# A nanobody against phosphoribosyl-dephospho-CoA transferase

The binder covers a patch of helices, loops and strands on phosphoribosyl-dephospho-CoA transferase from Oxalobacteraceae, where charged and hydrophobic side chains mingle. All structures and outcomes here are computed predictions rather than measurements.

Target: MSSVERHALVWLNDAGWSAAIAAARPEHQAALGQWQREDWPAVARRLDADAAPDEVCLGLPLPPDAHGTKVRIALRACATHIARTSDAIELKSALPAAGAWREHLATLCDEAPGLRVFGSLAMQALTGLRYVSPASDIDVLFRPASSQQLSEVVTRLVRNVEHLPLDGEIVFPGGAAVSWKEWRIATTHPAKVMVKELRTVRLADAASLLATLEEQ

Starting nanobody: QVQLQESGGGLVQTGGSLRLSCKASGRTFDLLNTAWSRQAPGKQREFVASIFWDGSITYYSGSVKGRFTVSRDNAKETVYLQMNDLKPEDSAVYYCAAGEGGLGRRTVSRASYWGRGTQVTVSS

Co-folded model of the target and the binder:
Amino acid sequence: MSSVERHALVWLNDAGWSAAIAAARPEHQAALGQWQREDWPAVARRLDADAAPDEVCLGLPLPPDAHGTKVRIALRACATHIARTSDAIELKSALPAAGAWREHLATLCDEAPGLRVFGSLAMQALTGLRYVSPASDIDVLFRPASSQQLSEVVTRLVRNVEHLPLDGEIVFPGGAAVSWKEWRIATTHPAKVMVKELRTVRLADAASLLATLEEQ
Amino acid sequence: QVQLQESGGGLVQTGGSLRLSCKASGRTFDLLNTAWSRQAPGKQREFVASIFWDGSITYYSGSVKGRFTVSRDNAKETVYLQMNDLKPEDSAVYYCAAGEGGLGRRTVSRASYWGRGTQVTVSS
């Protein structure tokens, strides 16, 4: 049974929701009931240190309240409680929910195919609830197949930050995730970058990450 | 402006199948999420199913999950609802809806465009 990557979308079955509600703090039970009734996904996060071998760790981000407060409910689920999974949605799938960003994002989707999205824009697209605020970022996710493709995508992201509040991660083979902004800086000056993985956060040399792309 | 027209309704016996179509006309259909809702006499309109503009995500109400399948063909500007194992409780006017964002049980009412509906009647 393959591991669920960070940012993956995870749908629970009814047994999974029953278990999540039973384990939740009382103040979160109504939100979990709503997610169950709507059949909305949770979002995979880094594993807790004490997670069992067959568990995935999930987040359920609530839309900001009237004061802008963001709550993310932490959940765990075992494999028998998962109905289905998918990768983070493609950036183009979120275009109807993009508001003022729509035209620039549509152009970016055409220029850099293969971008995916997580965070507030993704949740707004998936649920139809308001997640995006003036302070929100557009959190893109990209899995390069080659160092050339990676360089091209980073160039496109840099050119678009004037119009779009772009953030997000490059995910190398094996699941090592690095901020694309940190990556850009590290490739001009030899330095270590912060790598986020399913179980750990570590430092790695940019060259070692590039080597993973050259093997295939 | 987008106009939506449903078709394919009719009379069917319990256990039977129907396929509804929702044809869009007008401007940009291909960047709108779509949904099906239904209303039986004396009841409130209820969510049935929805699909993203690119087909990537679908949602179903609990009462139809496993029996109904929503799909779309953007080249034909059409959304479909395949209804199998029909029950008398499925008898209703079925409406197509389109809008931005997710169109689920709570959010379908925010759809910008609605069709005129097609009648489905399931006899016992």

Numbering runs sequentially along each chain, without an antibody scheme. Mutations are always in the binder. Each candidate is built on and compared with the current lead, initially the starting nanobody.

## The CDR3 loop

Q: How do G99->S, G101->S and G102->A affect affinity?

A: Predicted affinity falls sharply. The backbone hydrogen bond from G102 to target A125 disappears, the pose shifts, and binder W53 leaves target K92. Replacing three flexible glycines together may distort the loop.

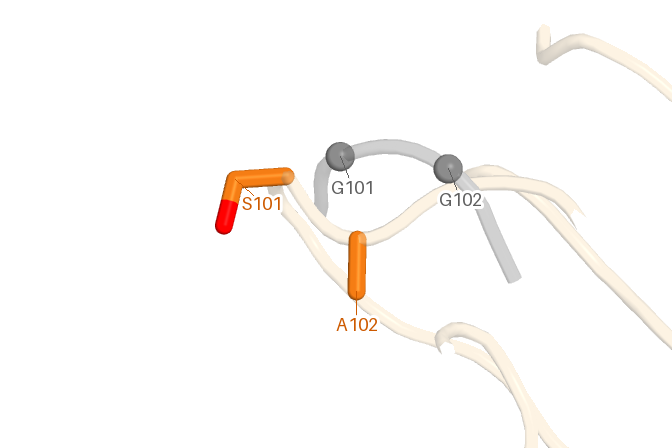
G102->A and G101->S, with the old binder laid onto the new pose; close-ups show old side chains gray, new ones orange and target residues blue, though none is near enough here. Each close-up shows one of several predicted models, with close polar atoms joined by dashes; some don't hold up in repeat predictions, and the text doesn't count them.

Q: Would the binder bind better or worse after T107->S?

A: Worse, the prediction suggests. Serine lacks threonine's methyl group, but both rest against target G128, so the contacts leave the decline unexplained.

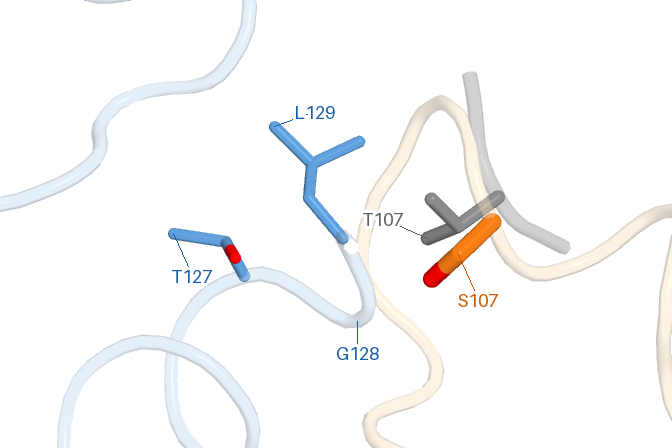
T107->S beside target T127, G128 and L129.

## CDR2 and the surface beneath it

Q: Does T58->W leave the target more firmly bound?

A: No, less firmly in the model. Threonine only grazes target R84, while the tryptophan's backbone hydrogen-bonds to it. That gain does not explain the result; the bulky ring may be hard to accommodate.

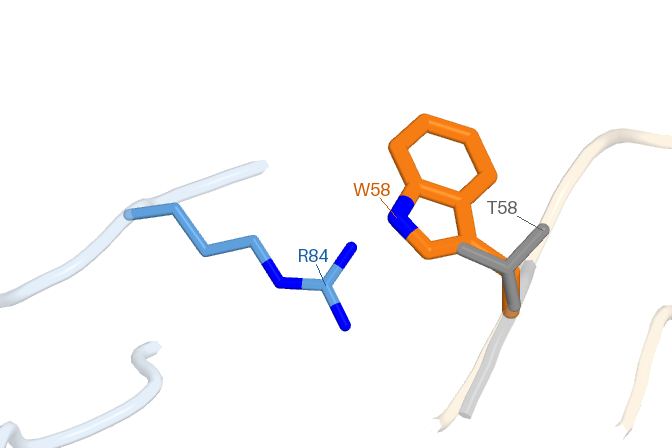
T58->W beside target R84.

Q: What do D54->Q, Y59->R and R106->H do to the interaction?

A: They are predicted to loosen it greatly, leaving no reliable pose. All three original residues form hydrogen bonds: D54 to target S93, Y59 to target L126 and R106 to target E38. Any of these mutations could be responsible.

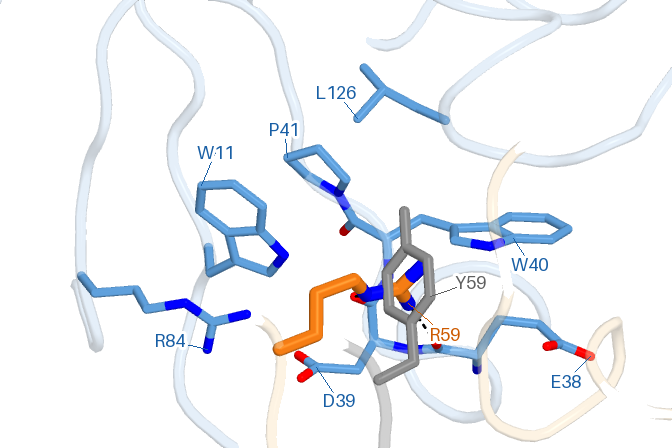
Y59->R among target D39, W40 and L126.

Q: Would W53->D and D54->N hurt binding?

A: Yes, badly, by prediction, and the binder cannot be placed with confidence. W53 lies against target K92 and P96, a broad contact that a small, charged aspartate probably cannot replace. The bond from D54 to target S93 is also at stake.

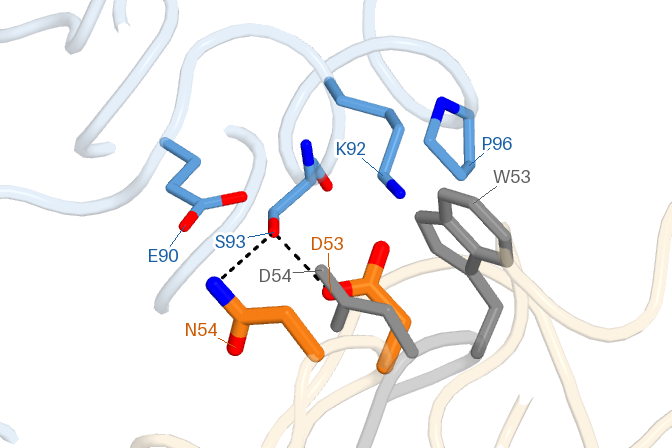
W53->D and D54->N near target K92, S93 and P96.

Q: Could Y59->F and G101->S boost binding?

A: Yes, predicted binding improves, and this candidate becomes the current lead. Phenylalanine gives up the hydrogen bond to target L126 but packs against that residue while staying on target D39 and W40, suggesting that a nonpolar ring suits the site. S101 makes no stable contact. Elsewhere, binder F52 reaches target I89 and binder Y60 bonds to target D39, while G102 loses its bond to target A125. The two mutations' contributions cannot be separated.

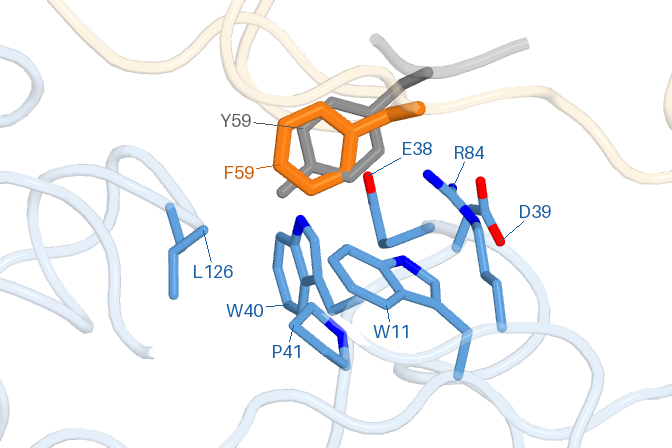
Y59->F among target D39, W40 and L126.

Q: What effect does F59->H have on affinity?

A: Computed affinity drops steeply, with no dependable pose. The smaller, more polar histidine probably fits poorly where phenylalanine meets hydrophobic target W40 and L126.

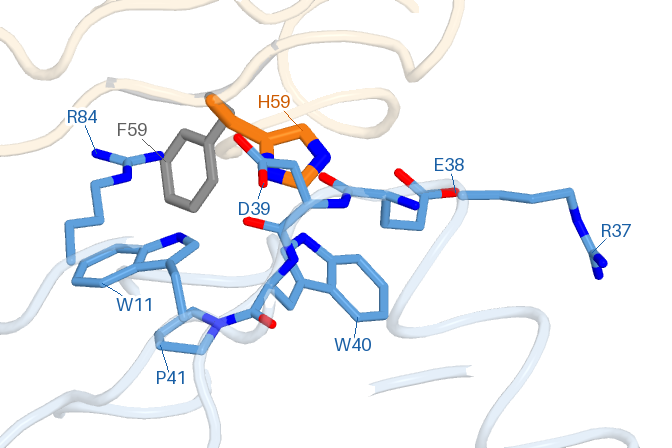
F59->H near target D39 and W40, laid onto the earlier design's pose.

## Contacts across the three loops

Q: Is binding better or worse with L31->K, E100->R and R105->Y?

A: Worse, in the model. L31 in CDR1 packs against target L95 and P96, whereas lysine only brushes P96. Binder E100 forms a salt bridge with target R102, which arginine turns into a meeting of like charges. These costs may outweigh Y105 removing a similar repulsion with target R37.

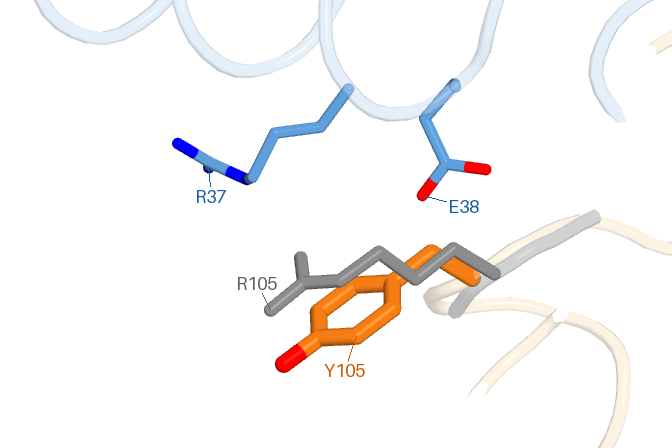
R105->Y beside target R37 and E38.

Q: Do F52->V, D54->E and F59->W make for a firmer hold?

A: No, the predicted hold is far weaker, and no convincing pose emerges. F52 spans target I89, S93, A125 and L126, probably beyond valine's reach. The larger residues at 54 and 59 may also crowd their sites.

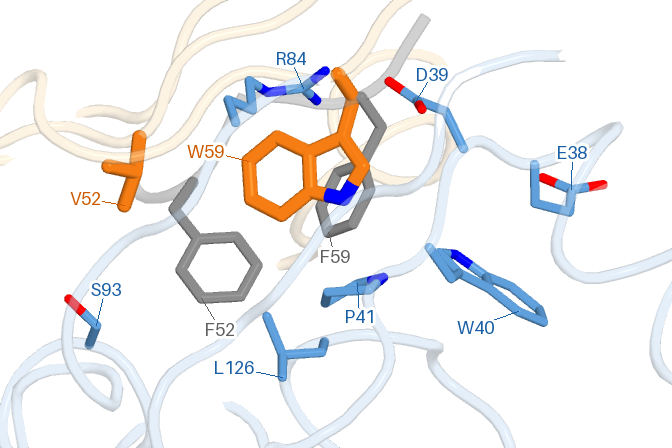
F59->W and F52->V near target W40, S93 and L126.

Q: What happens to the interaction with S56->I and T58->S?

A: It loosens markedly in the prediction. Isoleucine has no hydroxyl to maintain the hydrogen bond from S56 to target S93, and S58 keeps only the backbone bond to target R84. Binder L31 and F52 also lose packing, suggesting a wider disturbance.

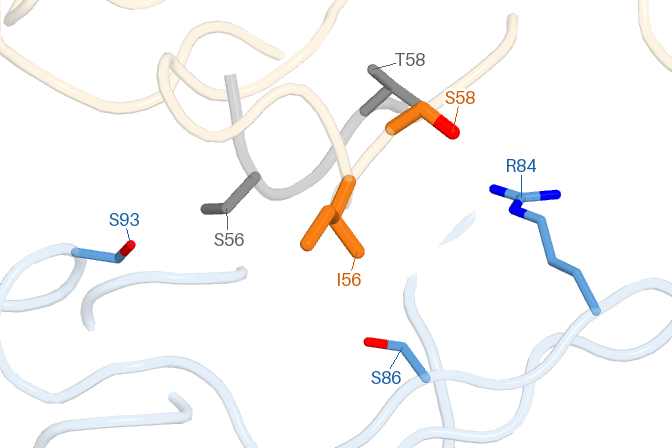
T58->S and S56->I near target R84, S86 and S93.

Q: Would R110->K hurt how the binder sticks?

A: No real effect is predicted, and the lead keeps R110. Arginine hydrogen-bonds to the backbone of target G128 and lysine makes no lasting contact, so that bond seems dispensable.

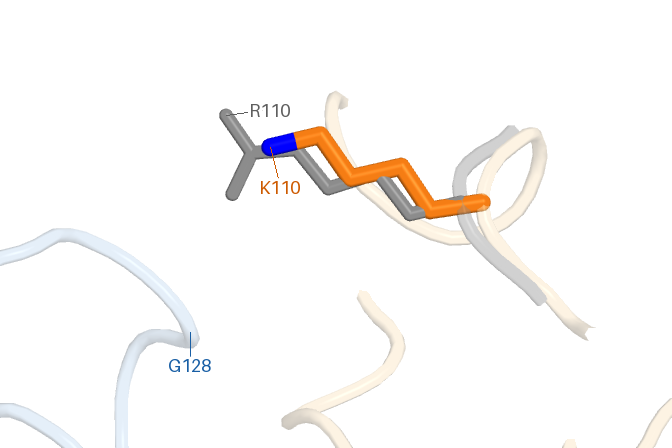
R110->K beside target G128.

Q: Could F52->Y and F59->Y strengthen binding?

A: No, predicted binding is much reduced. The tyrosines form hydrogen bonds to the backbones of target S93 and L126, but the pose shifts and position 52 loses its packing on target I89, A125 and L126. The new bonds seem a poor trade for hydrophobic contact.

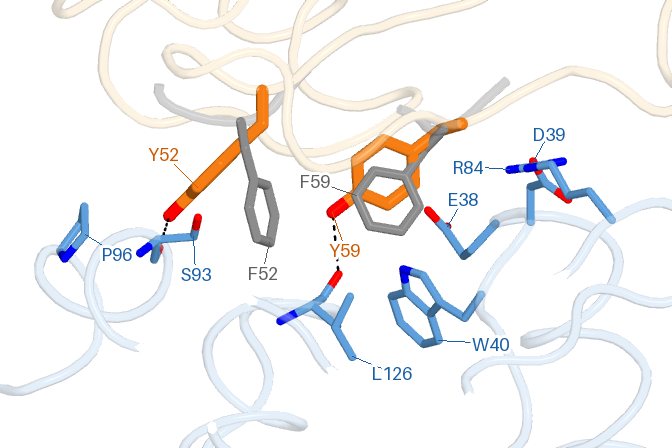
F59->Y and F52->Y near target W40, S93 and L126.

Q: How does G102->A alone affect affinity?

A: Predicted affinity increases, making this the current lead. Glycine only skims the target here, while alanine packs against target T127, plausibly through its added methyl group. The first candidate contained this same mutation, which suggests that its surroundings matter.

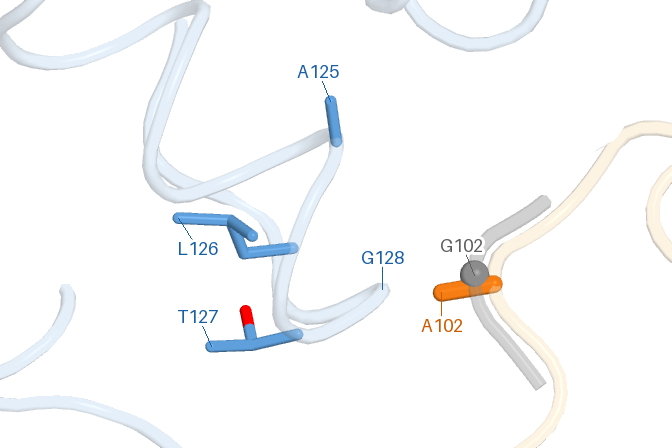
G102->A beside target A125, L126, T127 and G128.

## CDR2 at the helix bearing target K92 and S93

Q: Would binding be better or worse after W53->L?

A: Far worse, according to the model, which finds no trustworthy pose. Tryptophan covers target K92 and P96 and hydrogen-bonds to the backbones of K92 and S93. Leucine lacks both the broad ring and its NH donor, so hydrophobicity alone appears insufficient.

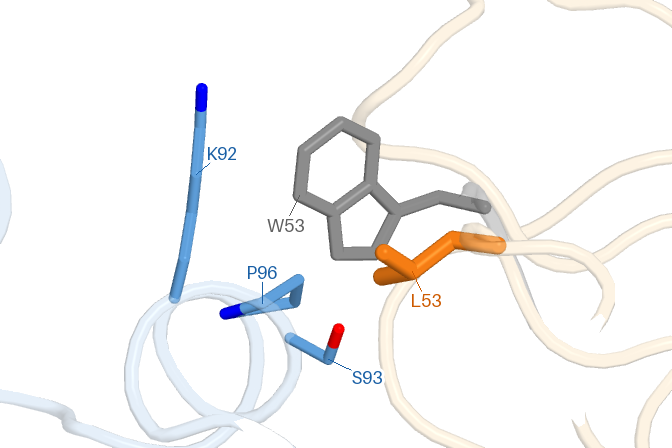
W53->L near target K92, S93 and P96.

Q: Is the target held more firmly with W53->R, F59->Y and R106->K?

A: No, much less firmly by prediction, and the pose is uncertain. Arginine replaces the ring beside target K92 with a like charge, a plausible cause. However, F59's packing on target L126 and R106's backbone bond to target E38 may suffer too.

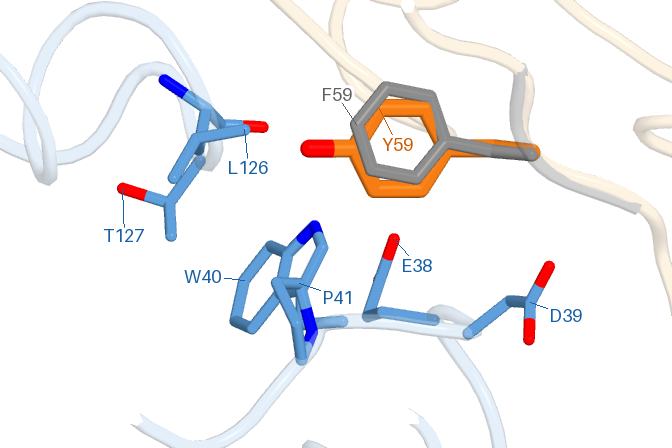
F59->Y near target D39, W40 and L126, laid onto the earlier design's pose.

Q: What does S56->K do to the interaction?

A: It loosens the modelled interaction severely, leaving no credible pose. Serine's short hydroxyl side chain bonds to target S93, and a long, charged lysine probably cannot reproduce that geometry.

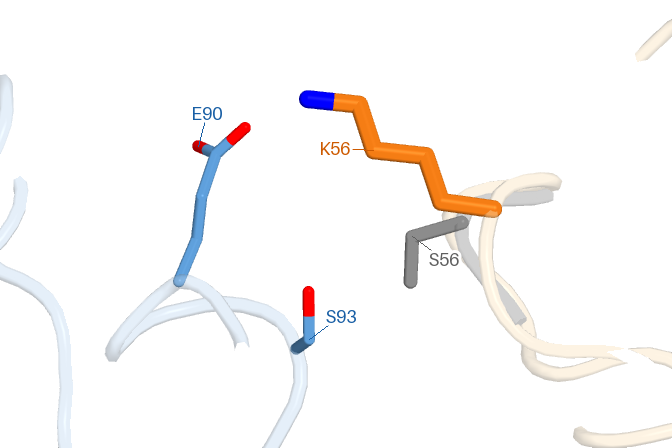
S56->K near target E90 and S93, laid onto the earlier design's pose.

## Where CDR2 and CDR3 meet the target

Q: Would T34->S, D54->T and T107->N hurt binding?

A: No, they are predicted to help, and this candidate becomes the current lead. Threonine keeps aspartate's hydrogen bond to target S93 and adds packing on target K92. Positions 34 and 107 make no persistent contact before or after, but binder R106 gains contacts with target E38, W40 and T127. The benefit could arise in either region.

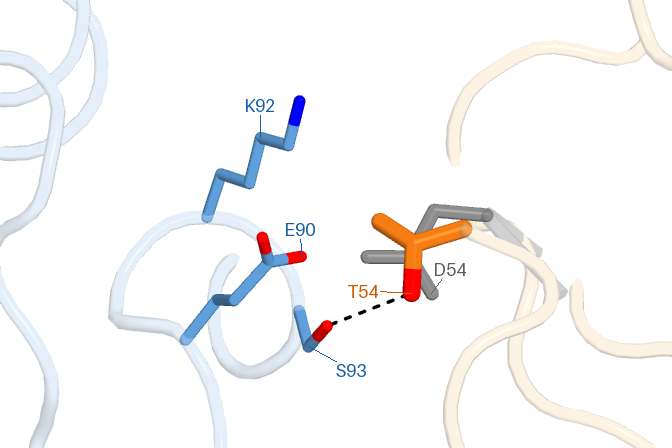
D54->T beside target E90, K92 and S93.

Q: Could G104->K and R105->Y boost binding?

A: No, expected binding falls a long way. G104 merely grazes target E38, while lysine bonds to the backbone of target L126; tyrosine removes the like charge beside target R37. Yet binder A102 leaves target T127, F59 leaves target D39, and R106 swaps its backbone bond to target E38 for a salt bridge. The loop probably rearranges unfavorably.

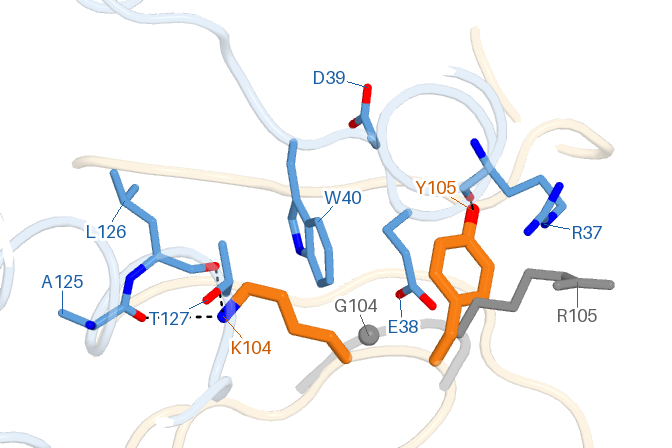
R105->Y and G104->K near target R37, E38 and L126.

## What this target wants

The best design carries T34->S, D54->T, Y59->F, G101->S, G102->A and T107->N. It is predicted to bind far better than the start, with a confidently modelled interface.

Final nanobody: QVQLQESGGGLVQTGGSLRLSCKASGRTFDLLNSAWSRQAPGKQREFVASIFWTGSITFYSGSVKGRFTVSRDNAKETVYLQMNDLKPEDSAVYYCAAGESALGRRNVSRASYWGRGTQVTVSS

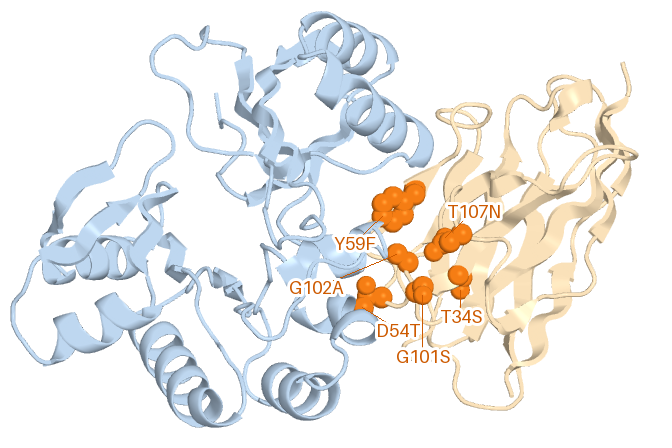
The final complex, with the target pale blue, the binder pale orange and side chains that differ from the start as orange spheres.

The predictions favor an aromatic core in CDR2: W53 against target K92 and P96, F52 across target I89, A125 and L126, and F59 on target D39, W40 and L126. Beside it, they favor the small hydroxyl residues T54 and S56, both bonding to target S93, and threonine at 58.

In CDR3, they favor a small alanine at 102 against target T127. The best design also keeps acidic E100 opposite target R102, R105 and R106 along target E38, and hydrophobic L31 of CDR1 on target L95 and P96, though none of these four was varied alone. Position 110 tolerates lysine.

The predictions argue against shrinking W53, putting a polar ring at 59, adding bulk at 56 or 58, and replacing several CDR3 glycines at once. An extra hydrogen bond is no guarantee of improvement, especially when it costs existing packing.